Changing a minibinder against an exonuclease

The target is an exonuclease with this sequence: MIKVTKDQFYKLKFETEYIIKVNQDDTNICGKAHKVLHSLKEIESDFIAVQNLMDDNISSVYIEDYTIGQIRDLMRYIK

The starting minibinder is: QDPGFELVRKVVLTGVDPELFVRIAPLLARVYADQVRAIDPNGTADIDIYVDDNGDVAADIVVRSAKQPEIVVKGRLPKGSTRPTFRTYVPKQ

The predicted pose of the binder on its target:
């Protein structure tokens, strides 16, 4: 697990969405990016639920190393 | 429910199916582990997730440290429900 800030998490989510937007013609890139985006949306929903449980604003989001690796591989496709 | 512990917090969530419940309970334990280790590097948060005799999904978290009182969090999702409860217990003073 890699610990990131909320700001870093939303930056990663935005960059993944941007890769989809600028690579719409490439089914392989978009397919990979959509799988990553699905994982990021689940992570977002999960940390929101944990915040509600704790009645406190958590400062960190936890991302699996596999997902970070997939994001890093996708960054080369930013046009 | 240990007789030496008292209930200090109860939270009810909505829209939580069993898949989401078993995903967020370990995350909650990790947040507790990070918080206790900020005070005590040897502190721990252990989790046990199981299905009980009634078919309810349970998650029990125990936060232990030499530097703060033990914290027990008991999550329960009744069979067929999407409204789990999480109860937090601490030792009686």
């Amino acid at each position: 697990m890699i610990k990131v800030t909320k700001d870093q998490f939303y930056k990663l989510k935005f960059e993944t969405e941007y890769i989809i937007k600028v690579n719409q013609d490439d089914t392989n890139i978009c397919g990979k990016a959509h799988k990553v985006l699905h994982s990021l949306k689940e992570i977002e929903s999960d940390f929101i639920a944990v915040q509600n449980l704790m009645d406190d604003n958590i400062s960190s989001v936890y991302i699996e190393d596999y997902t970070i690796g997939q994001i890093r591989d996708l960054m080369r496709y930013i046009k | 429910q240990d007789p030496g512990f008292e209930l200090v917090r109860k939270v009810v969530l909505t829209g939580v199916d069993p898949e989401l419940f078993v995903r967020i309970a370990p995350l909650l334990a990790r947040v507790y582990a990070d918080q206790v280790r900020a005070i005590d590097p040897n502190g721990t948060a252990d989790i046990d997730i199981y299905v009980d005799d009634n078919g309810d999904v349970a998650a029990d978290i125990v936060v232990r440290s030499a530097k703060q009182p033990e914290i027990v969090v008991k999550g329960r999702l009744p069979k067929g429900s999407t409204r789990p409860t999480f109860r937090t217990y601490v030792p009686k003073q």

Nothing here is measured in a lab: every structure and outcome is a model's prediction.

1. The first mutant is D2P/L20A. The binder's Asp2 sits in a loop with no lasting target contact, while Leu20, in helix 1, grazes the target's Asp46. By the model, this mutant is far more likely to bind, and it becomes the working design. Neither new residue holds a contact, but the binder's Arg23 now reaches target Glu42, and its Val31 meets target Val50. Trimming Leu20 may let the helix settle better, though the proline could also contribute.

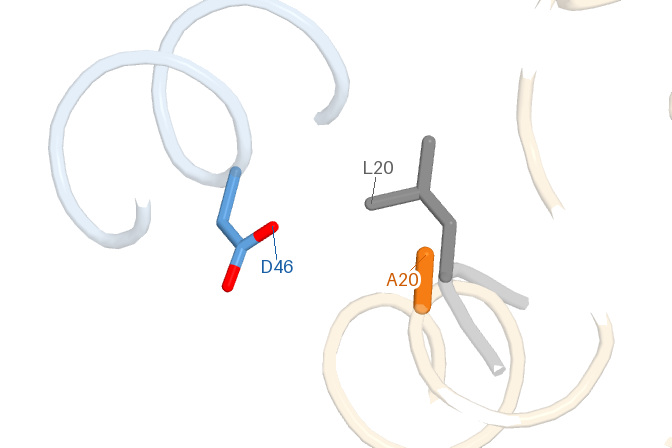
L20A beside target Asp46, with the old side chain gray, the new one orange and the target blue. Throughout, dashed lines are the polar contacts of just the one model drawn; the text counts only contacts that most of the models share.

2. P2D/R9Y restores the loop aspartate and replaces Arg9, which brushes the target's Leu53, Met54 and Asp55 from strand 1. Predicted binding becomes far less likely, so both changes are dropped. The model cannot place this mutant reliably, leaving no contacts to show which change is responsible.

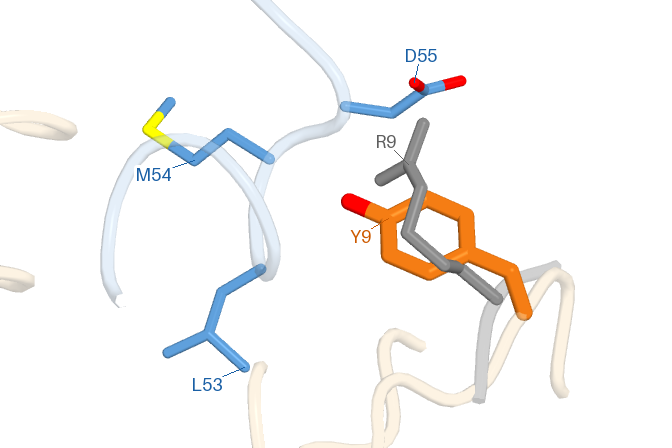
R9Y laid onto the earlier design's pose, near target Leu53, Met54 and Asp55.

3. V11L/V31L enlarges two binder valines. Val11, in strand 1, rests on target Leu53, and Val31, in helix 1, nestles among target Val50, Met54 and Ile58. The model finds the mutant much less likely to bind, and the valines stay. No dependable pose emerges. Leucine is also hydrophobic, so its extra length or different branching may be the trouble.

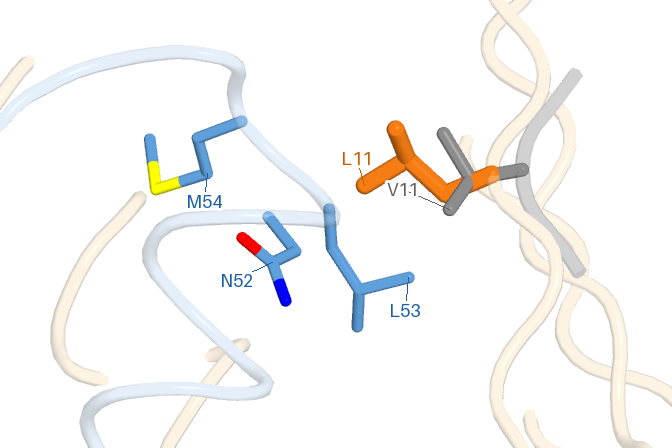
V11L overlaid on the earlier pose, with target Asn52, Leu53 and Met54.

4. V11M/F86R changes the binder's Val11 and, in strand 5, Phe86, both of which lean on target Leu53. Binding is far less likely by the model, and the pair is discarded. The complex is too uncertain to read, but a charged arginine is probably a poor partner for leucine, and methionine may be too long for position 11.

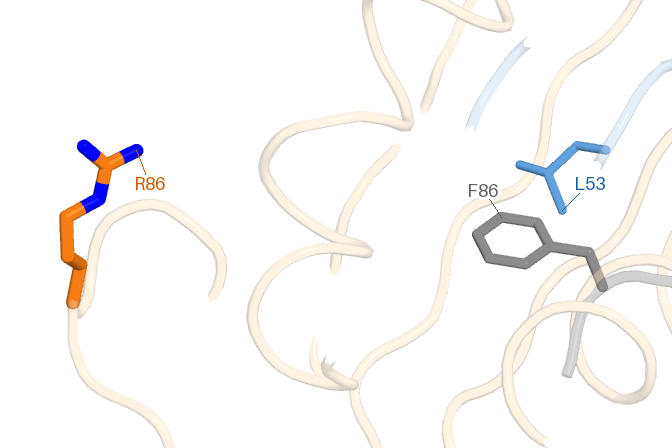
F86R set onto the earlier pose, beside target Leu53.

5. In L7P/Q35R, the binder's Leu7, in strand 1, has no regular target contact, while Gln35, in helix 1, only skims target Met54 and Asp56. This mutant is more likely to bind, by the model, and both changes join the working design. Arg35 lies against both target residues and forms a salt bridge with Asp56. Pairing opposite charges is the likeliest explanation, since Pro7 makes no steady contact, but neither change is tested alone.

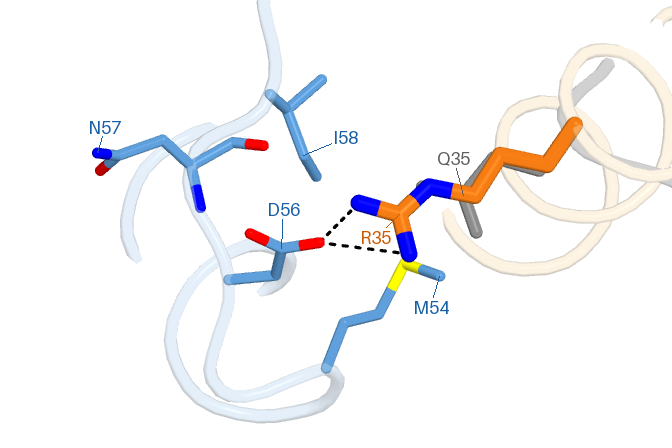
Q35R with the target's Met54, Asp56, Asn57 and Ile58.

6. Y32R/A38E puts two charges into helix 1 of the binder. Tyr32 lies against target Met54, and Ala38 has no stable partner on the target. The model rates binding far less likely, so the working design stands. With no trustworthy pose, the cause is open, though an aromatic ring generally suits methionine better than a charged group does.

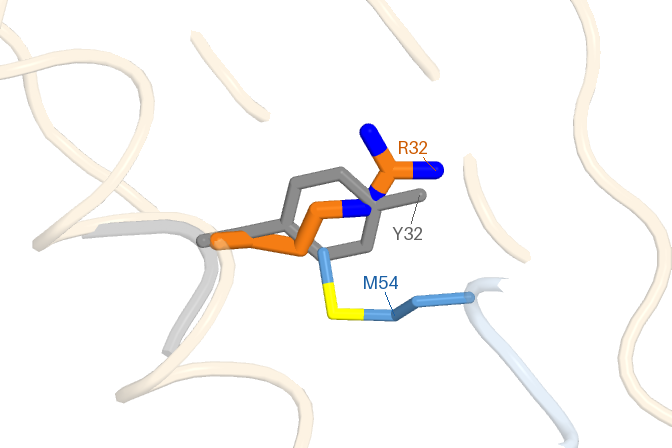
Y32R placed on the earlier pose, next to target Met54.

7. R30F/D34W brings two aromatics into helix 1. The binder's Arg30 touches target Met1 and Tyr62, while its Asp34 forms a salt bridge with target Lys3 and a hydrogen bond with Tyr62. The mutant is predicted to be much less likely to bind and is set aside. Phe30 keeps only Tyr62, and Trp34 merely rests against Lys3. The binder's Leu27 also loses Tyr62. Its Arg9 gains hydrogen bonds to the target backbone at Asn52 and Leu53, but these apparently cannot replace the lost polar pairings.

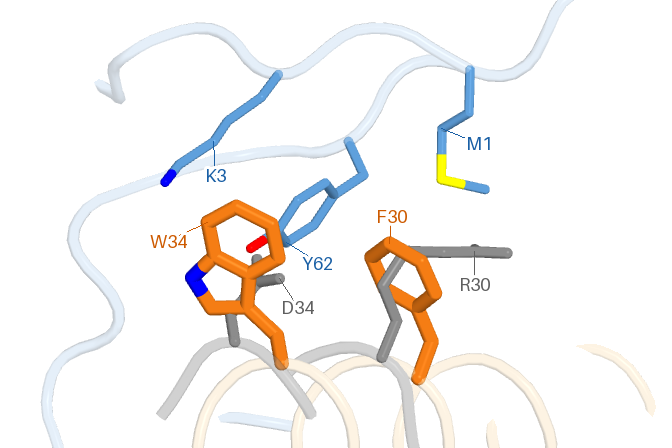
R30F and D34W with target Met1, Lys3 and Tyr62.

8. Next comes I24F/R30L. In the binder's helix 1, Ile24 sits on target Asp46 and Ala49, and Arg30 on target Met1 and Tyr62. The modelled chance of binding falls sharply, and neither change is kept. Phe24 trades Asp46 for target Val50 and Leu53, while Leu30 hardly reaches its partners. The binder's Leu13 loses Leu53, and its Arg23 no longer lies against target Glu42 and Asp46. The ring may crowd its neighbours, although shortening residue 30 could matter as much.

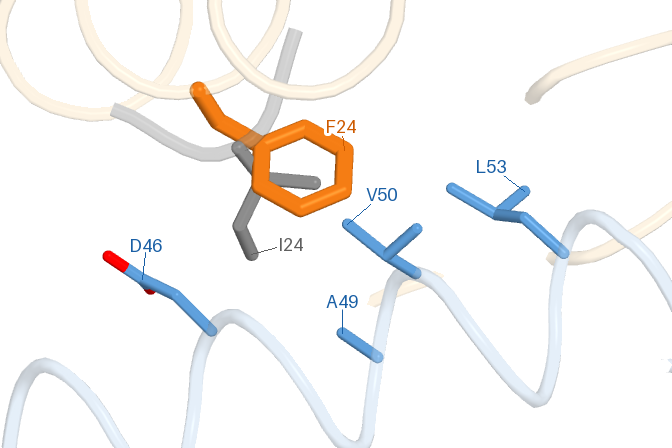
I24F among target Asp46, Ala49, Val50 and Leu53.

9. R23E/Y32G alters the binder's Arg23, which forms salt bridges from helix 1 to target Glu42 and Asp46, and Tyr32, which covers target Met54. By the model, the result is far less likely to bind, and it goes no further. There is no reliable pose to inspect. Glutamate would be expected to repel the target's acids, while glycine removes the ring and tends to loosen a helix.

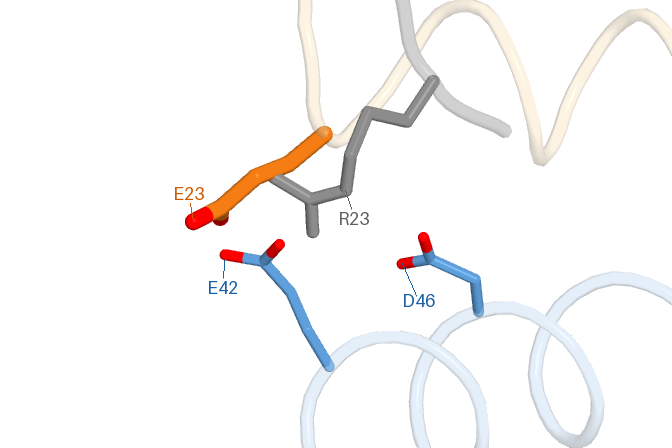
R23E laid onto the earlier pose, with target Glu42 and Asp46.

10. R23Y/F86Y puts tyrosine in place of the binder's Arg23, partner of target Glu42 and Asp46, and Phe86, partner of target Leu53. The model judges binding much less likely, so both originals remain. It settles on no clear arrangement. Tyr23 cannot form salt bridges, and the hydroxyl of Tyr86 may be unwelcome in a hydrophobic spot.

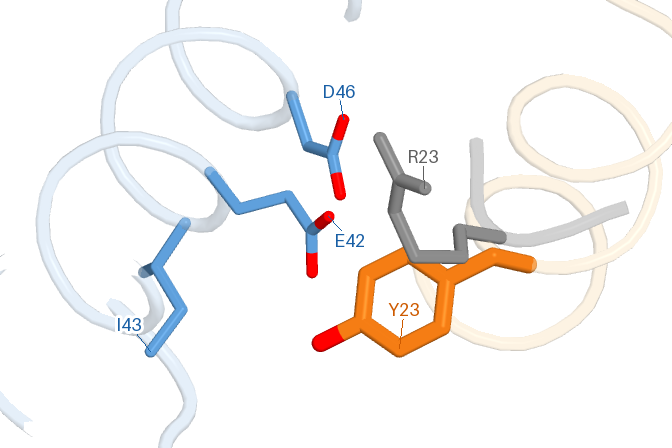
R23Y overlaid on the earlier pose, near target Glu42, Ile43 and Asp46.

11. R23H/R35M replaces two arginines in helix 1: Arg23, paired with target Glu42 and Asp46, and Arg35, paired with target Asp56. This mutant is far less likely to bind, by the model, and is not carried forward. The binder shifts, with His23 only brushing target Asp46 and Glu64. Met35 still touches target Met54 but loses Asp56. The missing salt bridges plausibly help hold the helix in position.

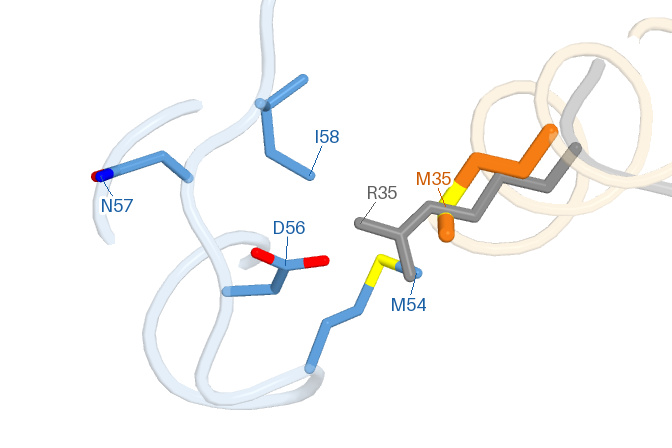
R35M with target Met54, Asp56, Asn57 and Ile58.

12. R30W/D34G returns to the binder's Arg30, which meets target Met1 and Tyr62, and Asp34, which bonds to target Lys3 and Tyr62. Predicted binding is much less likely, leaving the working design unchanged. Trp30 scarcely reaches Tyr62, and Gly34 holds no contact. The binder's Arg9 again gains hydrogen bonds to the target backbone, but the lost grip around Tyr62 seems to outweigh them.

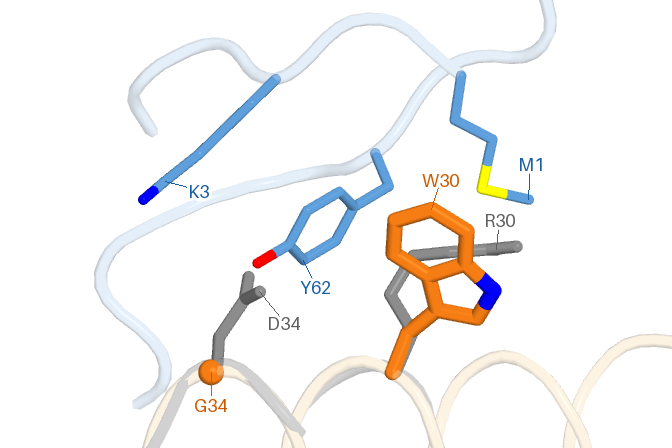
R30W and D34G beside target Met1, Lys3 and Tyr62.

13. Y32N/F86T swaps two binder rings for small polar side chains. Tyr32 rests on target Met54, and Phe86 on target Leu53. The model makes this mutant far less likely to bind, so the rings are retained. Asn32 and Thr86 still touch the same partners, yet the binder's Leu27 and Leu28 both lose target Val50. The rings' bulk may support the packing around them.

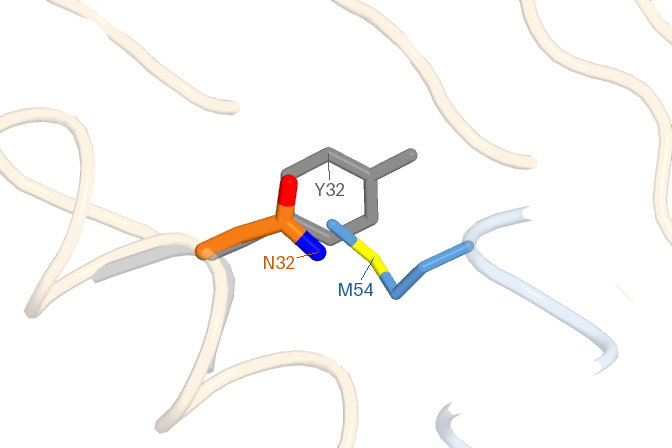
Y32N next to the target's Met54.

14. In R9K/R30Y, the binder's Arg9 starts in faint contact with target Leu53 and Met54, and Arg30 lies on target Met1 and Tyr62. Binding comes out much less likely in the model, and the changes are dropped. Lys9 hydrogen bonds to the backbone of Leu53 and Met54, and Tyr30 keeps the arginine's partners. The contacts do not explain this result.

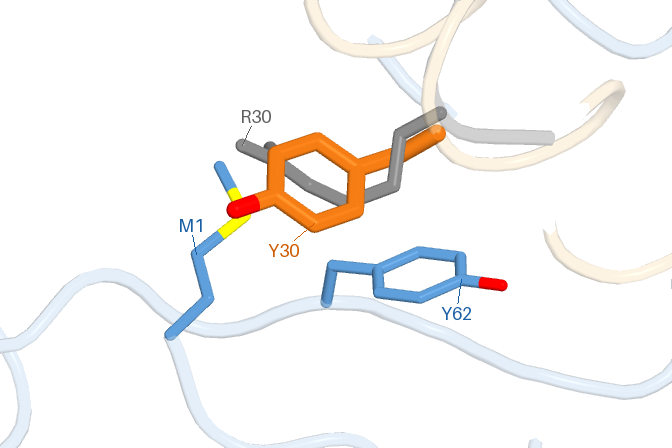
R30Y with the target's Met1 and Tyr62.

15. R23L/R30S exchanges the binder arginines facing target Glu42 and Asp46, and target Met1 and Tyr62, respectively. By the model, the mutant is far less likely to bind, and both arginines stay. Its placement is uncertain, but leucine offers the acids no opposite charge, and serine is probably too short to stand in for Arg30.

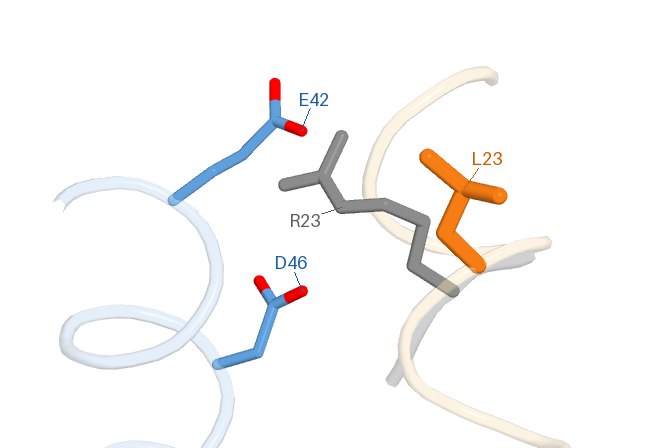
R23L set onto the earlier pose, with target Glu42 and Asp46.

16. R9M/R30Q puts neutral side chains at the binder's Arg9, which grazes target Leu53 and Met54, and Arg30, which touches target Met1 and Tyr62. The model finds binding much less likely, and the working design holds. Met9 just reaches Leu53, and Gln30 keeps only Tyr62. The binder's Leu27 picks up Met1, but it, Leu28 and Val31 all lose target Val50, suggesting a helix that sits less snugly.

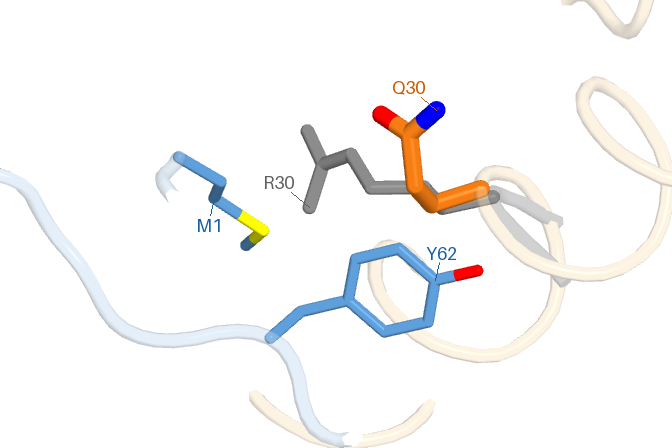
R30Q near the target's Met1 and Tyr62.

The best design overall is mutant 5, carrying D2P/L7P/L20A/Q35R. By the model, it is far more likely to bind than the starting design, and its interface is predicted with confidence.

Its sequence is: QPPGFEPVRKVVLTGVDPEAFVRIAPLLARVYADRVRAIDPNGTADIDIYVDDNGDVAADIVVRSAKQPEIVVKGRLPKGSTRPTFRTYVPKQ

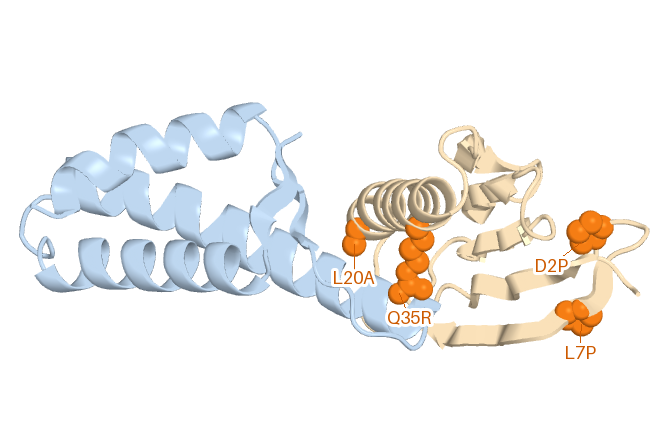
The whole final complex, with the target pale blue, the binder pale orange and side chains that differ from the start as orange spheres.

The predictions favor a binder that covers the target's hydrophobic Val50, Leu53, Met54 and Ile58 with closely fitted side chains. Helix 1 supplies Leu27, Leu28, Val31 and Tyr32, with Ile24 alongside on target Asp46 and Ala49. From the binder's strands, Val11, Leu13 and Phe86 converge on target Leu53.

Around that patch, the predictions favor opposite charges: the binder's Arg23 for target Glu42 and Asp46, its Arg35 for target Asp56, and its Asp34 for target Lys3, with a hydrogen bond to target Tyr62. They also favor arginine at binder position 30, against target Met1 and Tyr62, although it forms no salt bridge. A small residue at position 20 and prolines at 2 and 7 belong to the favored design without steadily touching the target.

Every mutant carries two changes, so lessons about single positions remain inferences. With that caution, the predictions argue against removing those binder charges or Arg9, enlarging Val11, Ile24 or Val31, and making Tyr32 or Phe86 smaller or more polar.